The nanobody in this study covered a largely helical surface of a conserved domain protein from Gammaproteobacteria, where acidic, basic and polar side chains lay among several leucines and a methionine.

Target sequence: MIQLYQPGSATNRPRVDMPTEKLKSLLQELKSELRDAKNADEETRDLMLSLDTQLQAVLNTSSPIDPTIEDTLTELESRFAVDHPIAERCVREILDALNKMGI

Starting nanobody (VHH) sequence: EVQLVESGGGVVQPGGSLRLSCAASGSISNIDGMAWYRQAPGKQRELVALISSSGFIYSADSVKGRFTISRVNAKDTVYLQMNSLRPEDTALYYCYMLTIRRRPFVRYWGQGTLVTVSS

Co-folded model of the target and the binder:
């Protein structure tokens, strides 16, 4: 079914750099969720600091990509699963975006 | 062995200001995050503020608007500007740095610098 679209909007979307732009947006949304969350534990905060560095390497093609980025995201997903459903979704979408980039 | 060295603690009256600084005693490659923690007598250690490698900052609600974490051009150096100090800010303040260079993560802690806020 190729006709499911919003009239006059979807076909003009810039496609170039879509995974990179989505990744930036998801990272900002995830940081915002942590800023609003009370008292994330110390390990969760450390994983987020690590993720921020790891994702900056993906966003900056001149830096080596840390091979443990998926492990970091998987651990964060597990920690968010109970009390932070928006953050959990952001982590899942980041994983999906990285997969589409071949990472 | 690399150690973090804090400075800038002291005794100050309520409403006063202090600036804490922290530097590594040696070279640490690829520091991903820097933070300040504090521990008041009889309480658990708590995060005061953190700053990521990309400049993302989180501060505890109790210090928002009064404390500002920053890092400057010098490698491995972090600051905490503390304004409008209150007696409840009295604590031992610890510098913290995190690197992801290896797994498990390498975490560095300072020995602490004492901040006392009293009349």
């Amino acid at each position: 079914m190729i006709q499911l679209y919003q009239p006059g909007s979807a076909t003009n979307r810039p496609r170039v750099d879509m995974p990179t732009e989505k990744l930036k947006s998801l990272l900002q949304e995830l940081k915002s969720e942590l800023r609003d969350a009370k008292n994330a534990d110390e390990e969760t905060r450390d994983l987020m600091l690590s993720l921020d560095t790891q994702l900056q390497a993906v966003l900056n093609t001149s830096s080596p990509i840390d091979p443990t980025i998926e492990d970091t995201l998987t651990e964060l997903e597990s920690r968010f699963a109970v009390d932070h459903p928006i953050a959990e979704r952001c982590v899942r979408e980041i994983l999906d975006a990285l997969n589409k980039m071949g990472i | 062995e690399v150690q973090l060295v804090e400075s800038g603690g002291g005794v100050v009256q309520p409403g006063g200001s202090l600036r804490l600084s922290c530097a590594a005693s040696g070279s640490i490659s690829n520091i991903d995050g820097m933070a300040w923690y504090r521990q008041a007598p009889g309480k658990q250690r708590e995060l005061v503020a953190l700053i990521s490698s990309s400049g993302f900052i989180y501060s505890a609600d109790s210090v928002k608007g009064r404390f500002t974490i920053s890092r400057v051009n010098a490698k491995d150096t972090v600051y905490l500007q503390m304004n409008s100090l209150r007696p409840e800010d009295t604590a031992l303040y610890y510098c913290y740095m995190l690197t992801i260079r290896r797994r498990p993560f390498v975490r560095y802690w300072g020995q602490g610098t004492l901040v006392t806020v009293s009349s």

Residues are numbered sequentially along each chain, not by an antibody scheme. At the start, the nanobody's CDR2 loop lay against the target's Lys31, Arg35 and Asp52, CDR1 met Thr53, CDR3 stretched from Glu43 to Thr68, and the framework reached Glu42 and Arg45. All structures and binding changes described here came from computation, not from laboratory measurement. Each candidate was compared with its parent, the best design up to that point.

## Candidate 1

With the CDR3 replacements R103K and R107S, predicted affinity fell sharply. In the parent, the binder's Arg103 rested against the target's Thr68, and Arg107 formed salt bridges with the target's Glu43 and Asp46. The candidate could not be placed reliably on the target. Lysine kept its charge whereas serine had none, so the loss of the salt bridges was the likelier cause, although the two effects were not separated.

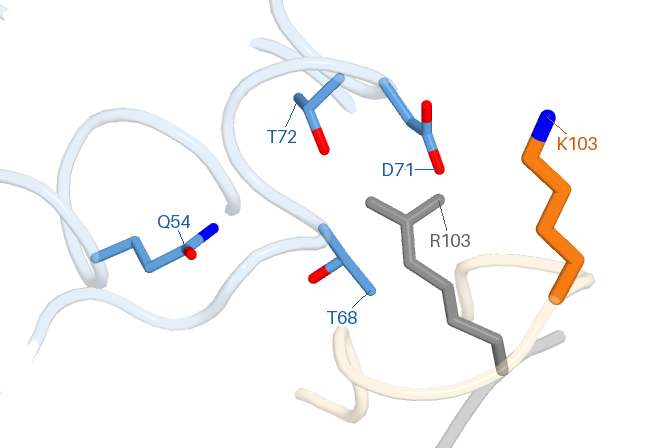
R103K near the target's Gln54, Thr68, Asp71 and Thr72, with the old side chain in gray, the new one in orange and target residues in blue. Throughout, dashed lines are the polar contacts of just the one model drawn; the text counts only contacts that most of the models share.

## Candidate 2

The S53H variant's modelled grip was looser than the parent's. The binder's Ser53, in CDR2, had made a hydrogen bond to the target's Thr53, and no dependable arrangement emerged with histidine. Its ring may have been too bulky for a site that accommodated a small hydroxyl group. The serine was kept.

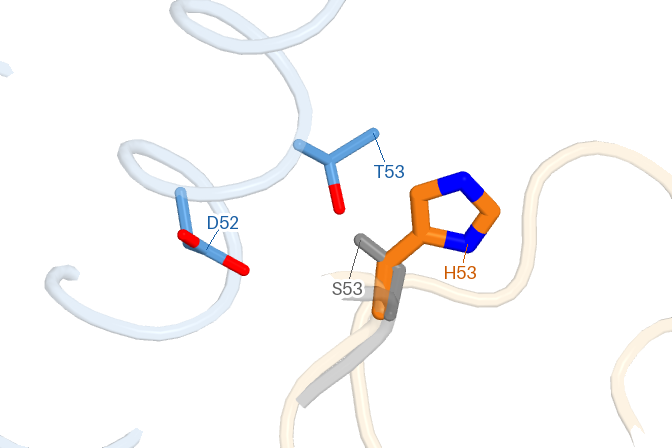
S53H beside the target's Asp52 and Thr53.

## Candidate 3

Taken together, F56I and I57Y were predicted to weaken binding greatly. In CDR2, the binder's Phe56 had lain against the target's Lys31 and Arg35, while Ile57 only grazed Arg35. A flat aromatic ring can pack along the hydrocarbon stems of lysine and arginine, which a smaller, branched isoleucine might do less well. The complex was too uncertain to confirm this or to exclude an effect of the tyrosine.

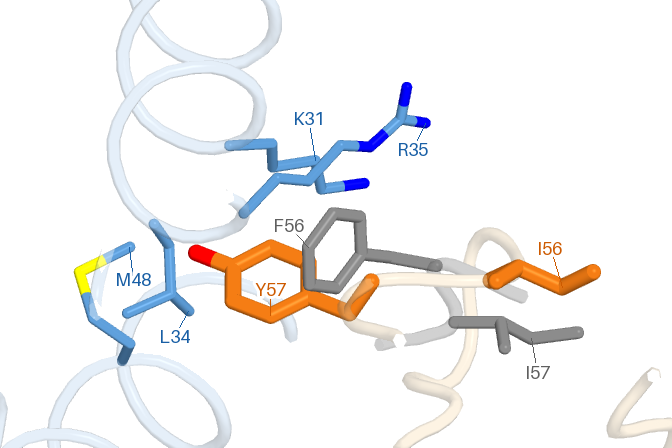
F56I and I57Y with the target's Lys31, Leu34, Arg35 and Met48.

## Candidate 4

The single replacement R107Y did great harm to predicted binding and left no convincing model of the complex. Tyrosine could not reproduce the salt bridges from the binder's Arg107 to the target's Glu43 and Asp46. As nothing else had changed, this strengthened the inference that the acidic pair needed a positive partner.

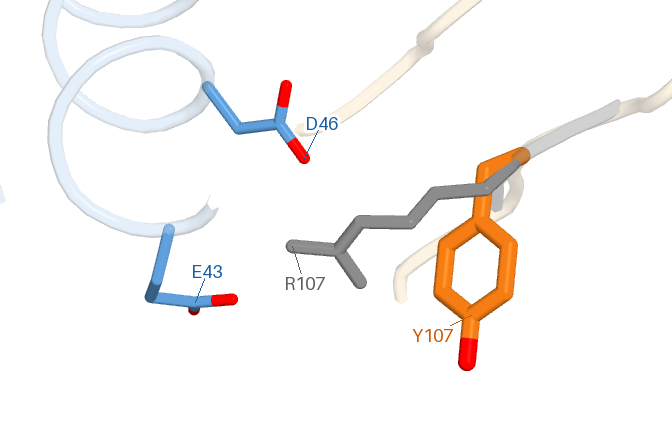
R107Y, laid onto the parent's pose, beside the target's Glu43 and Asp46.

## Candidate 5

On making F56Y, computed affinity dropped steeply. The replacement added only a hydroxyl group to the binder ring that lay on the target's Lys31 and Arg35, yet the binding arrangement became uncertain. The hydroxyl may have been forced into a place with no hydrogen-bonding partner, but the known contacts did not explain so large a loss.

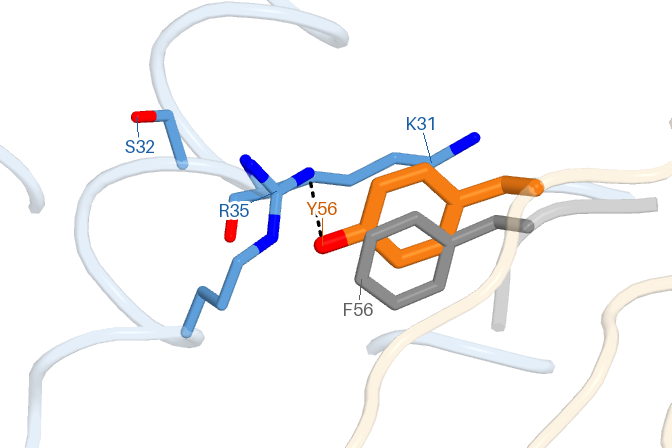
F56Y near the target's Lys31, Ser32 and Arg35.

## Candidate 6

With I51L and Y58R in CDR2, the predicted hold on the target was far weaker. The binder's Ile51 had scarcely reached the target's Leu49, whereas Tyr58 leaned on the target's Arg35. An arginine there could have brought two positive charges together. Without a reliable structure, this remained a conjecture, and I51L might also have disturbed the loop.

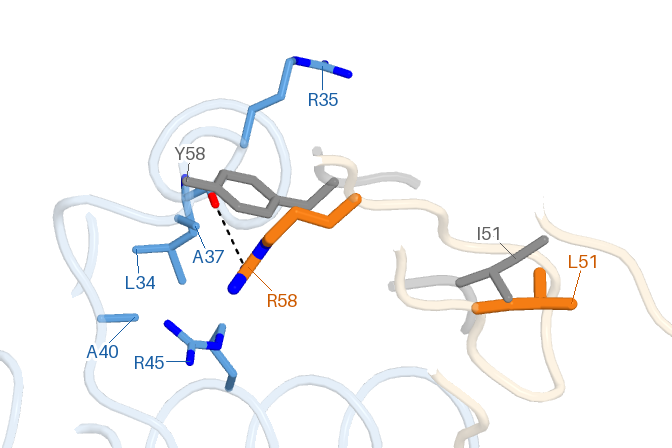
I51L and Y58R with the target's Leu34, Arg35 and Arg45.

## Candidate 7

Overall, the variant carrying D32Q and R107K was predicted to bind more strongly. In CDR1, the binder's Asp32 had touched and hydrogen-bonded to the target's Thr53. The longer, neutral Gln32 made both kinds of contact with the target's Ser50 and held Thr53 through a backbone hydrogen bond. In CDR3, Lys107 preserved the salt bridges to the target's Glu43 and Asp46.

Nearby, the binder's Ser53 settled against the target's Thr53 and switched to a backbone hydrogen bond, Ile100 reached the target's Thr68, and Ser54 lost its bond to the target's Lys31 and its backbone bond to Asp52. Removing a negative charge near an acidic surface may have helped, but neither replacement was tested alone. Both were carried forward in the new parent.

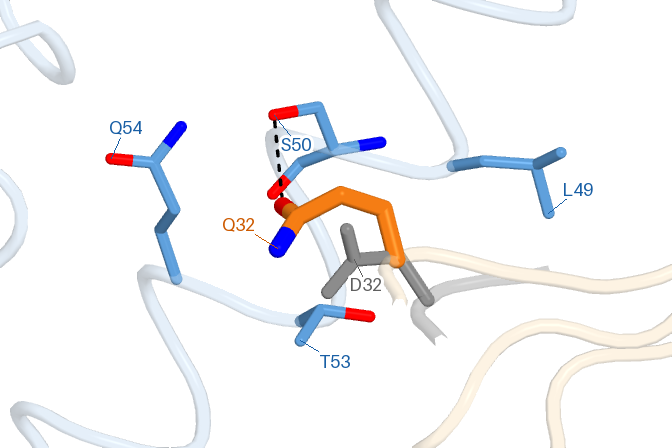
D32Q with the target's Leu49, Ser50, Thr53 and Gln54.

## Candidate 8

The combination of G33S, I51E, S54G and I100Y severely impaired predicted binding. The binder's Gly33 and Ile51 had only brushed the target's Leu49, Ser54 had bonded to the target's Asp52 and touched Gln56, and Ile100 had met Thr68. Losing the serine hydroxyl, introducing a negative charge and adding bulk were all plausible causes, and the model was too uncertain to distinguish them.

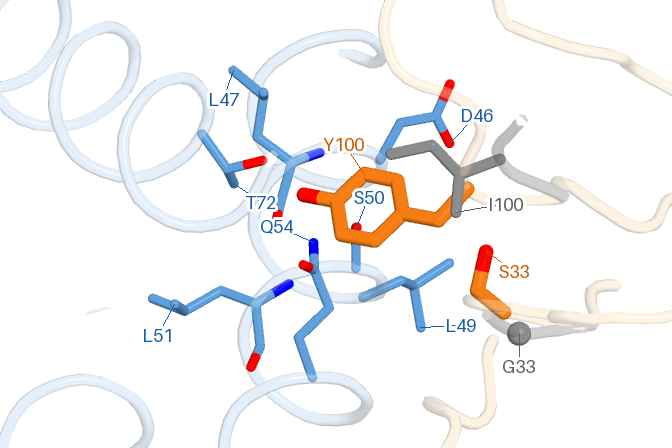
G33S and I100Y, laid onto the parent's pose, near the target's Leu47, Leu49, Ser50 and Gln54.

## Candidate 9

After Q32N, Y58F, I100L and P104R, expected affinity stayed about the same. The binder's Asn32 kept the glutamine's hydrogen bonds to the target's Ser50 and Thr53, suggesting that either amide could serve. Phe58 lay against the target's Arg35 and Lys38, where the tyrosine had only skimmed Arg35. Leu100 gave up the packing on the target's Thr68, and position 104 made no lasting contact before or after.

Elsewhere, the binder's Phe56 reached the target's Leu34, but Lys107 lost its salt bridge to the target's Glu43. Gains and losses may have cancelled, and the parent was retained.

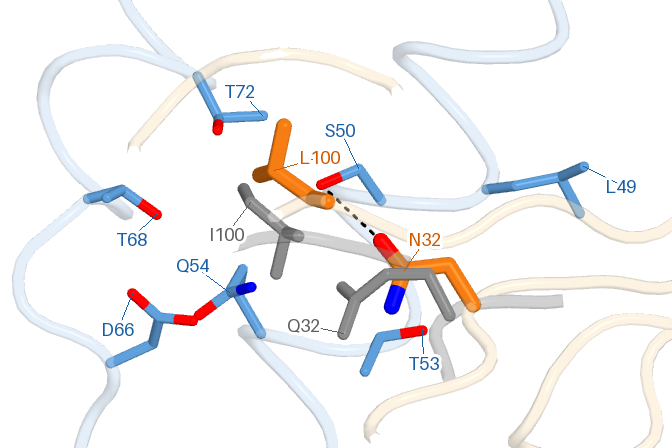
Q32N and I100L with the target's Ser50, Thr53, Gln54 and Thr68.

## Candidate 10

The variant with Q32R, I57E, I100H and R103K had a much looser predicted grip and no well-defined position on the target. Arginine displaced the binder amide that bonded to the target's Ser50, and histidine replaced the nonpolar side chain on Thr68. The binder's Ile57 and Arg103 had made little or no contact. This threw suspicion on positions 32 and 100 without isolating either.

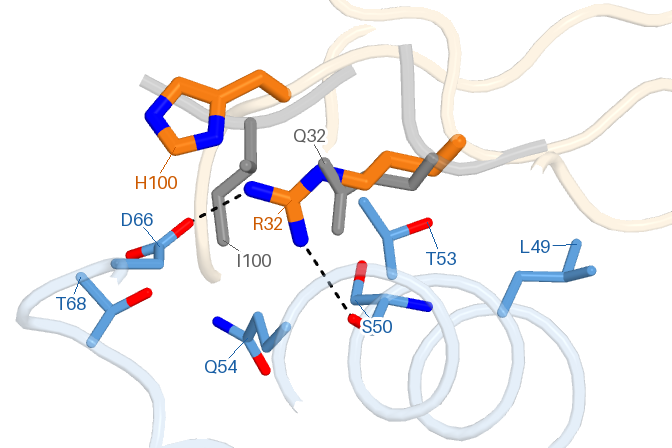
Q32R and I100H near the target's Ser50, Thr53, Gln54 and Thr68.

## Candidate 11

In sum, S52Q was predicted to make binding far weaker. The binder's Ser52, in CDR2, had fitted against the target's Asp52 and hydrogen-bonded to it. Glutamine can also donate hydrogen bonds, but the complex containing it could not be modelled with confidence. The site probably required a short donor and lacked room for a longer one.

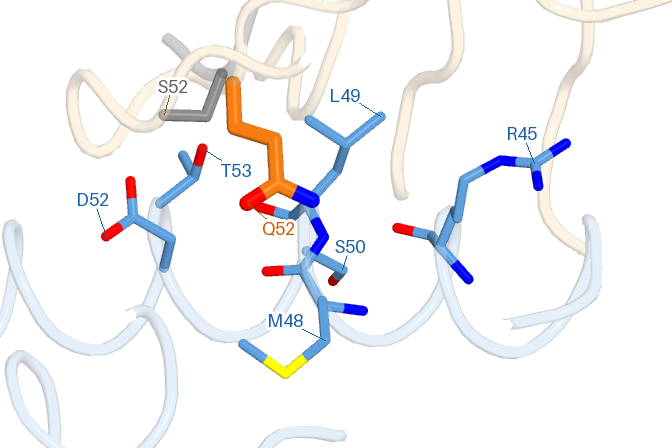
S52Q, laid onto the parent's pose, with the target's Met48, Leu49, Asp52 and Thr53.

## Candidate 12

The replacement F56W greatly improved predicted binding. The binder's Phe56 had packed on the target's Lys31 and Arg35. Trp56 kept Lys31, left Arg35, and spread across Leu34, Met48, Leu49 and Asp52. The neighbouring binder residue Tyr58 also came to rest on the target's Leu34 and Arg45.

The larger indole ring apparently covered a hydrophobic patch that phenylalanine had not filled. Given the tyrosine result, the shape of the added bulk seemed to matter as well as its size. This gain belonged to a single replacement, and the candidate became the parent.

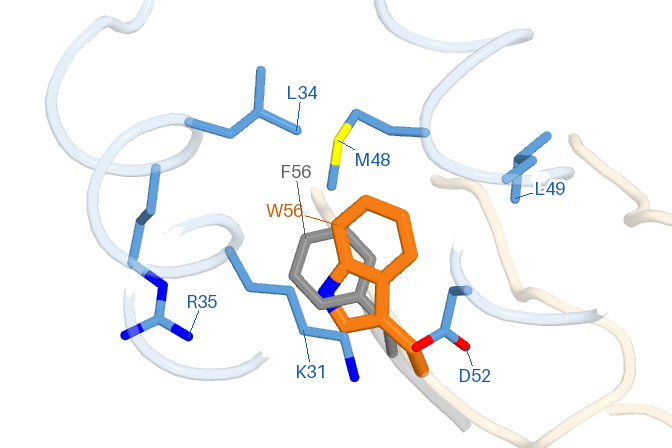
F56W with the target's Lys31, Leu34, Met48, Leu49 and Asp52.

## Candidate 13

When S52G and W56S were introduced, computed affinity declined sharply, and no trustworthy complex was obtained. Glycine removed the binder hydroxyl that bonded to the target's Asp52, while serine was much too small to cover the target's Leu34, Met48 and Leu49. Either loss might have been sufficient.

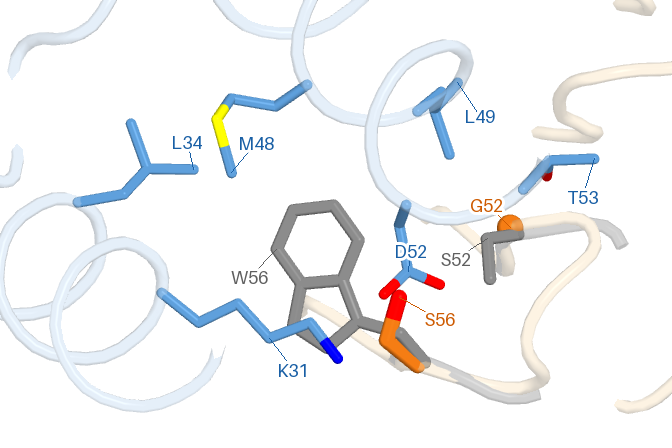
S52G and W56S, laid onto the parent's pose, with the target's Leu34, Met48, Leu49 and Asp52.

## Candidate 14

The Y58L variant's modelled grip was neither appreciably tighter nor looser. Like the tyrosine, the binder's Leu58 packed against the target's Leu34 and Arg45, and it added Arg35. The binder's Trp56 lost contact with the target's Asp52, and Ser53 rearranged its bonding to the target's Thr53. Position 58 thus appeared to need no aromatic ring for its packing. The parent was unchanged.

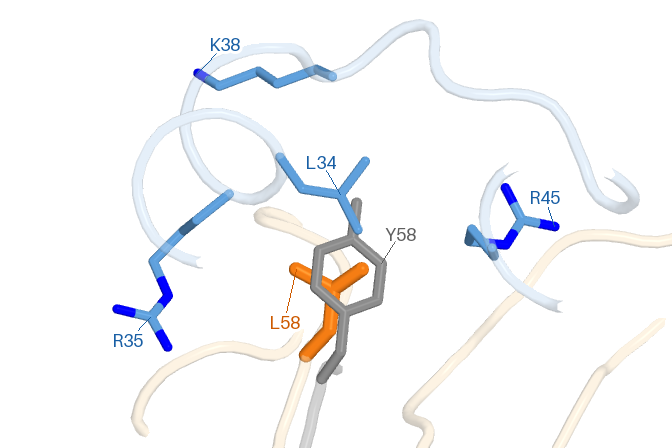
Y58L with the target's Leu34, Arg35, Lys38 and Arg45.

## Candidate 15

Considered together, S52K and Y96T gave much weaker predicted binding and an uncertain complex. Lysine might have paired with the target's Asp52, but like glutamine it was probably too long for the space held by the binder's Ser52. In CDR3, the short threonine was unlikely to preserve Tyr96's packing and hydrogen bond with the target's Asp46. Their separate costs were unknown.

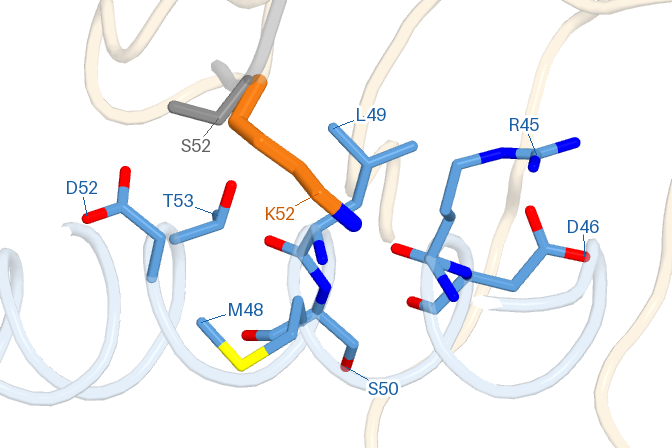
S52K, laid onto the parent's pose, with the target's Met48, Leu49, Asp52 and Thr53.

## Candidate 16

The set of Y58L, I100L, R101A and F105L enhanced predicted binding. The binder's Leu58 lay on the target's Arg35 instead of Leu34 and Arg45. In CDR3, Leu100 packed on the target's Gln54 rather than Thr68, and Leu105 kept the phenylalanine's contacts with the target's Asp46, Leu47 and Ser50. Position 101 made no persistent contact in either form, and the binder's Ser52 gained packing on the target's Leu49.

Since Y58L alone had made little difference, the benefit probably involved the CDR3 replacements, though the contacts did not show which. All four passed into the new parent.

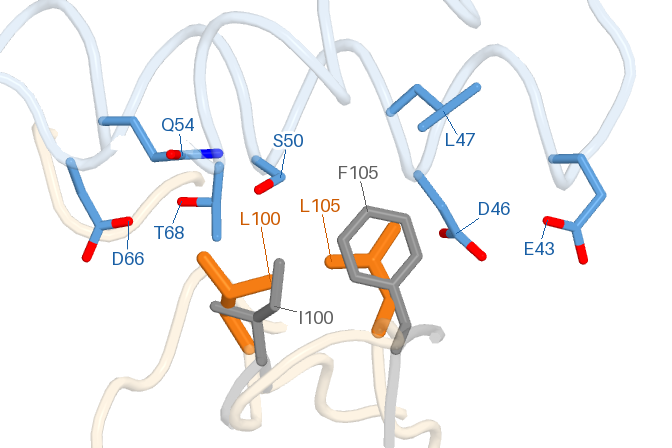
I100L and F105L with the target's Asp46, Leu47, Ser50 and Gln54.

## Candidate 17

With L98S and L105T in CDR3, expected affinity decreased greatly. The binder's Leu98 had packed on the target's Asp46 and Leu49, which Ser98 hardly reached. Thr105 only grazed the target's Ser50, losing the leucine's contacts with Asp46 and Leu47. The binder's Gln32 also let go of the target's Thr53, and new packing by Gln32 and Leu100 did not compensate. The two small polar side chains probably left the target's leucines poorly covered, and the parent was kept.

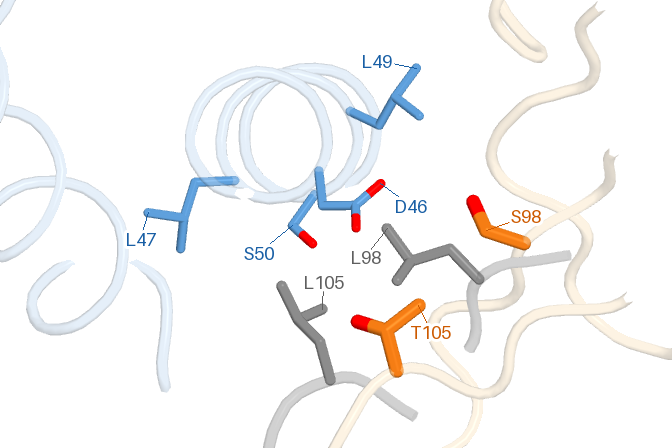
L98S and L105T with the target's Asp46, Leu47, Leu49 and Ser50.

## The best design and the target's preferences

The best design was candidate 16, which carried D32Q, F56W, Y58L, I100L, R101A, F105L and R107K. Its interface was modelled with confidence, and its predicted binding was far stronger than that of the starting nanobody.

Final sequence: EVQLVESGGGVVQPGGSLRLSCAASGSISNIQGMAWYRQAPGKQRELVALISSSGWILSADSVKGRFTISRVNAKDTVYLQMNSLRPEDTALYYCYMLTLARRPLVKYWGQGTLVTVSS

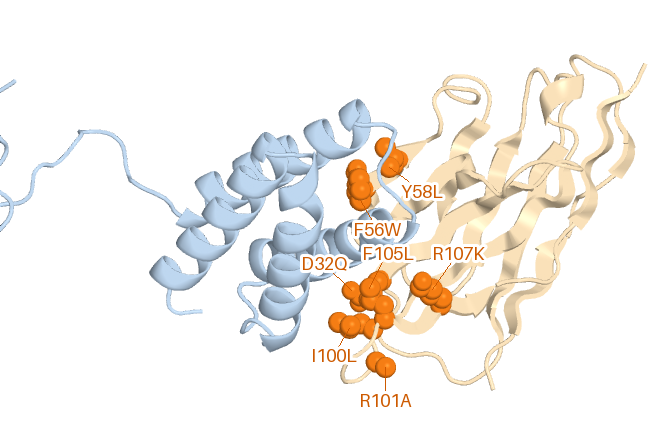
The whole final complex, with the target in pale blue, the binder in pale orange and the side chains that differ from the start as orange spheres.

The predictions favored hydrophobic coverage combined with well-placed polar groups. The clearest gain came from tryptophan at binder position 56, over the target's Leu34, Met48 and Leu49. Leucines at 98 and 105 covered the target's Leu49 and Leu47, while position 58 accepted tyrosine, phenylalanine or leucine, and position 100 isoleucine or leucine.

On the polar side, the predictions favored lysine or arginine at binder position 107, facing the target's Glu43 and Asp46, and an amide at 32, facing Ser50 and Thr53. Small serines at binder positions 52 to 54 bonded to the target's Asp52 and Thr53, and the binder's Tyr96 bonded to Asp46.

Single replacements argued against long or bulky side chains at binder positions 52 and 53, and against tyrosine at 56 or 107. With less certainty, because they were tested only in combinations, the predictions also disfavored small side chains at 56, small polar ones at 98 and 105, and a positive charge at 58 beside the target's Arg35.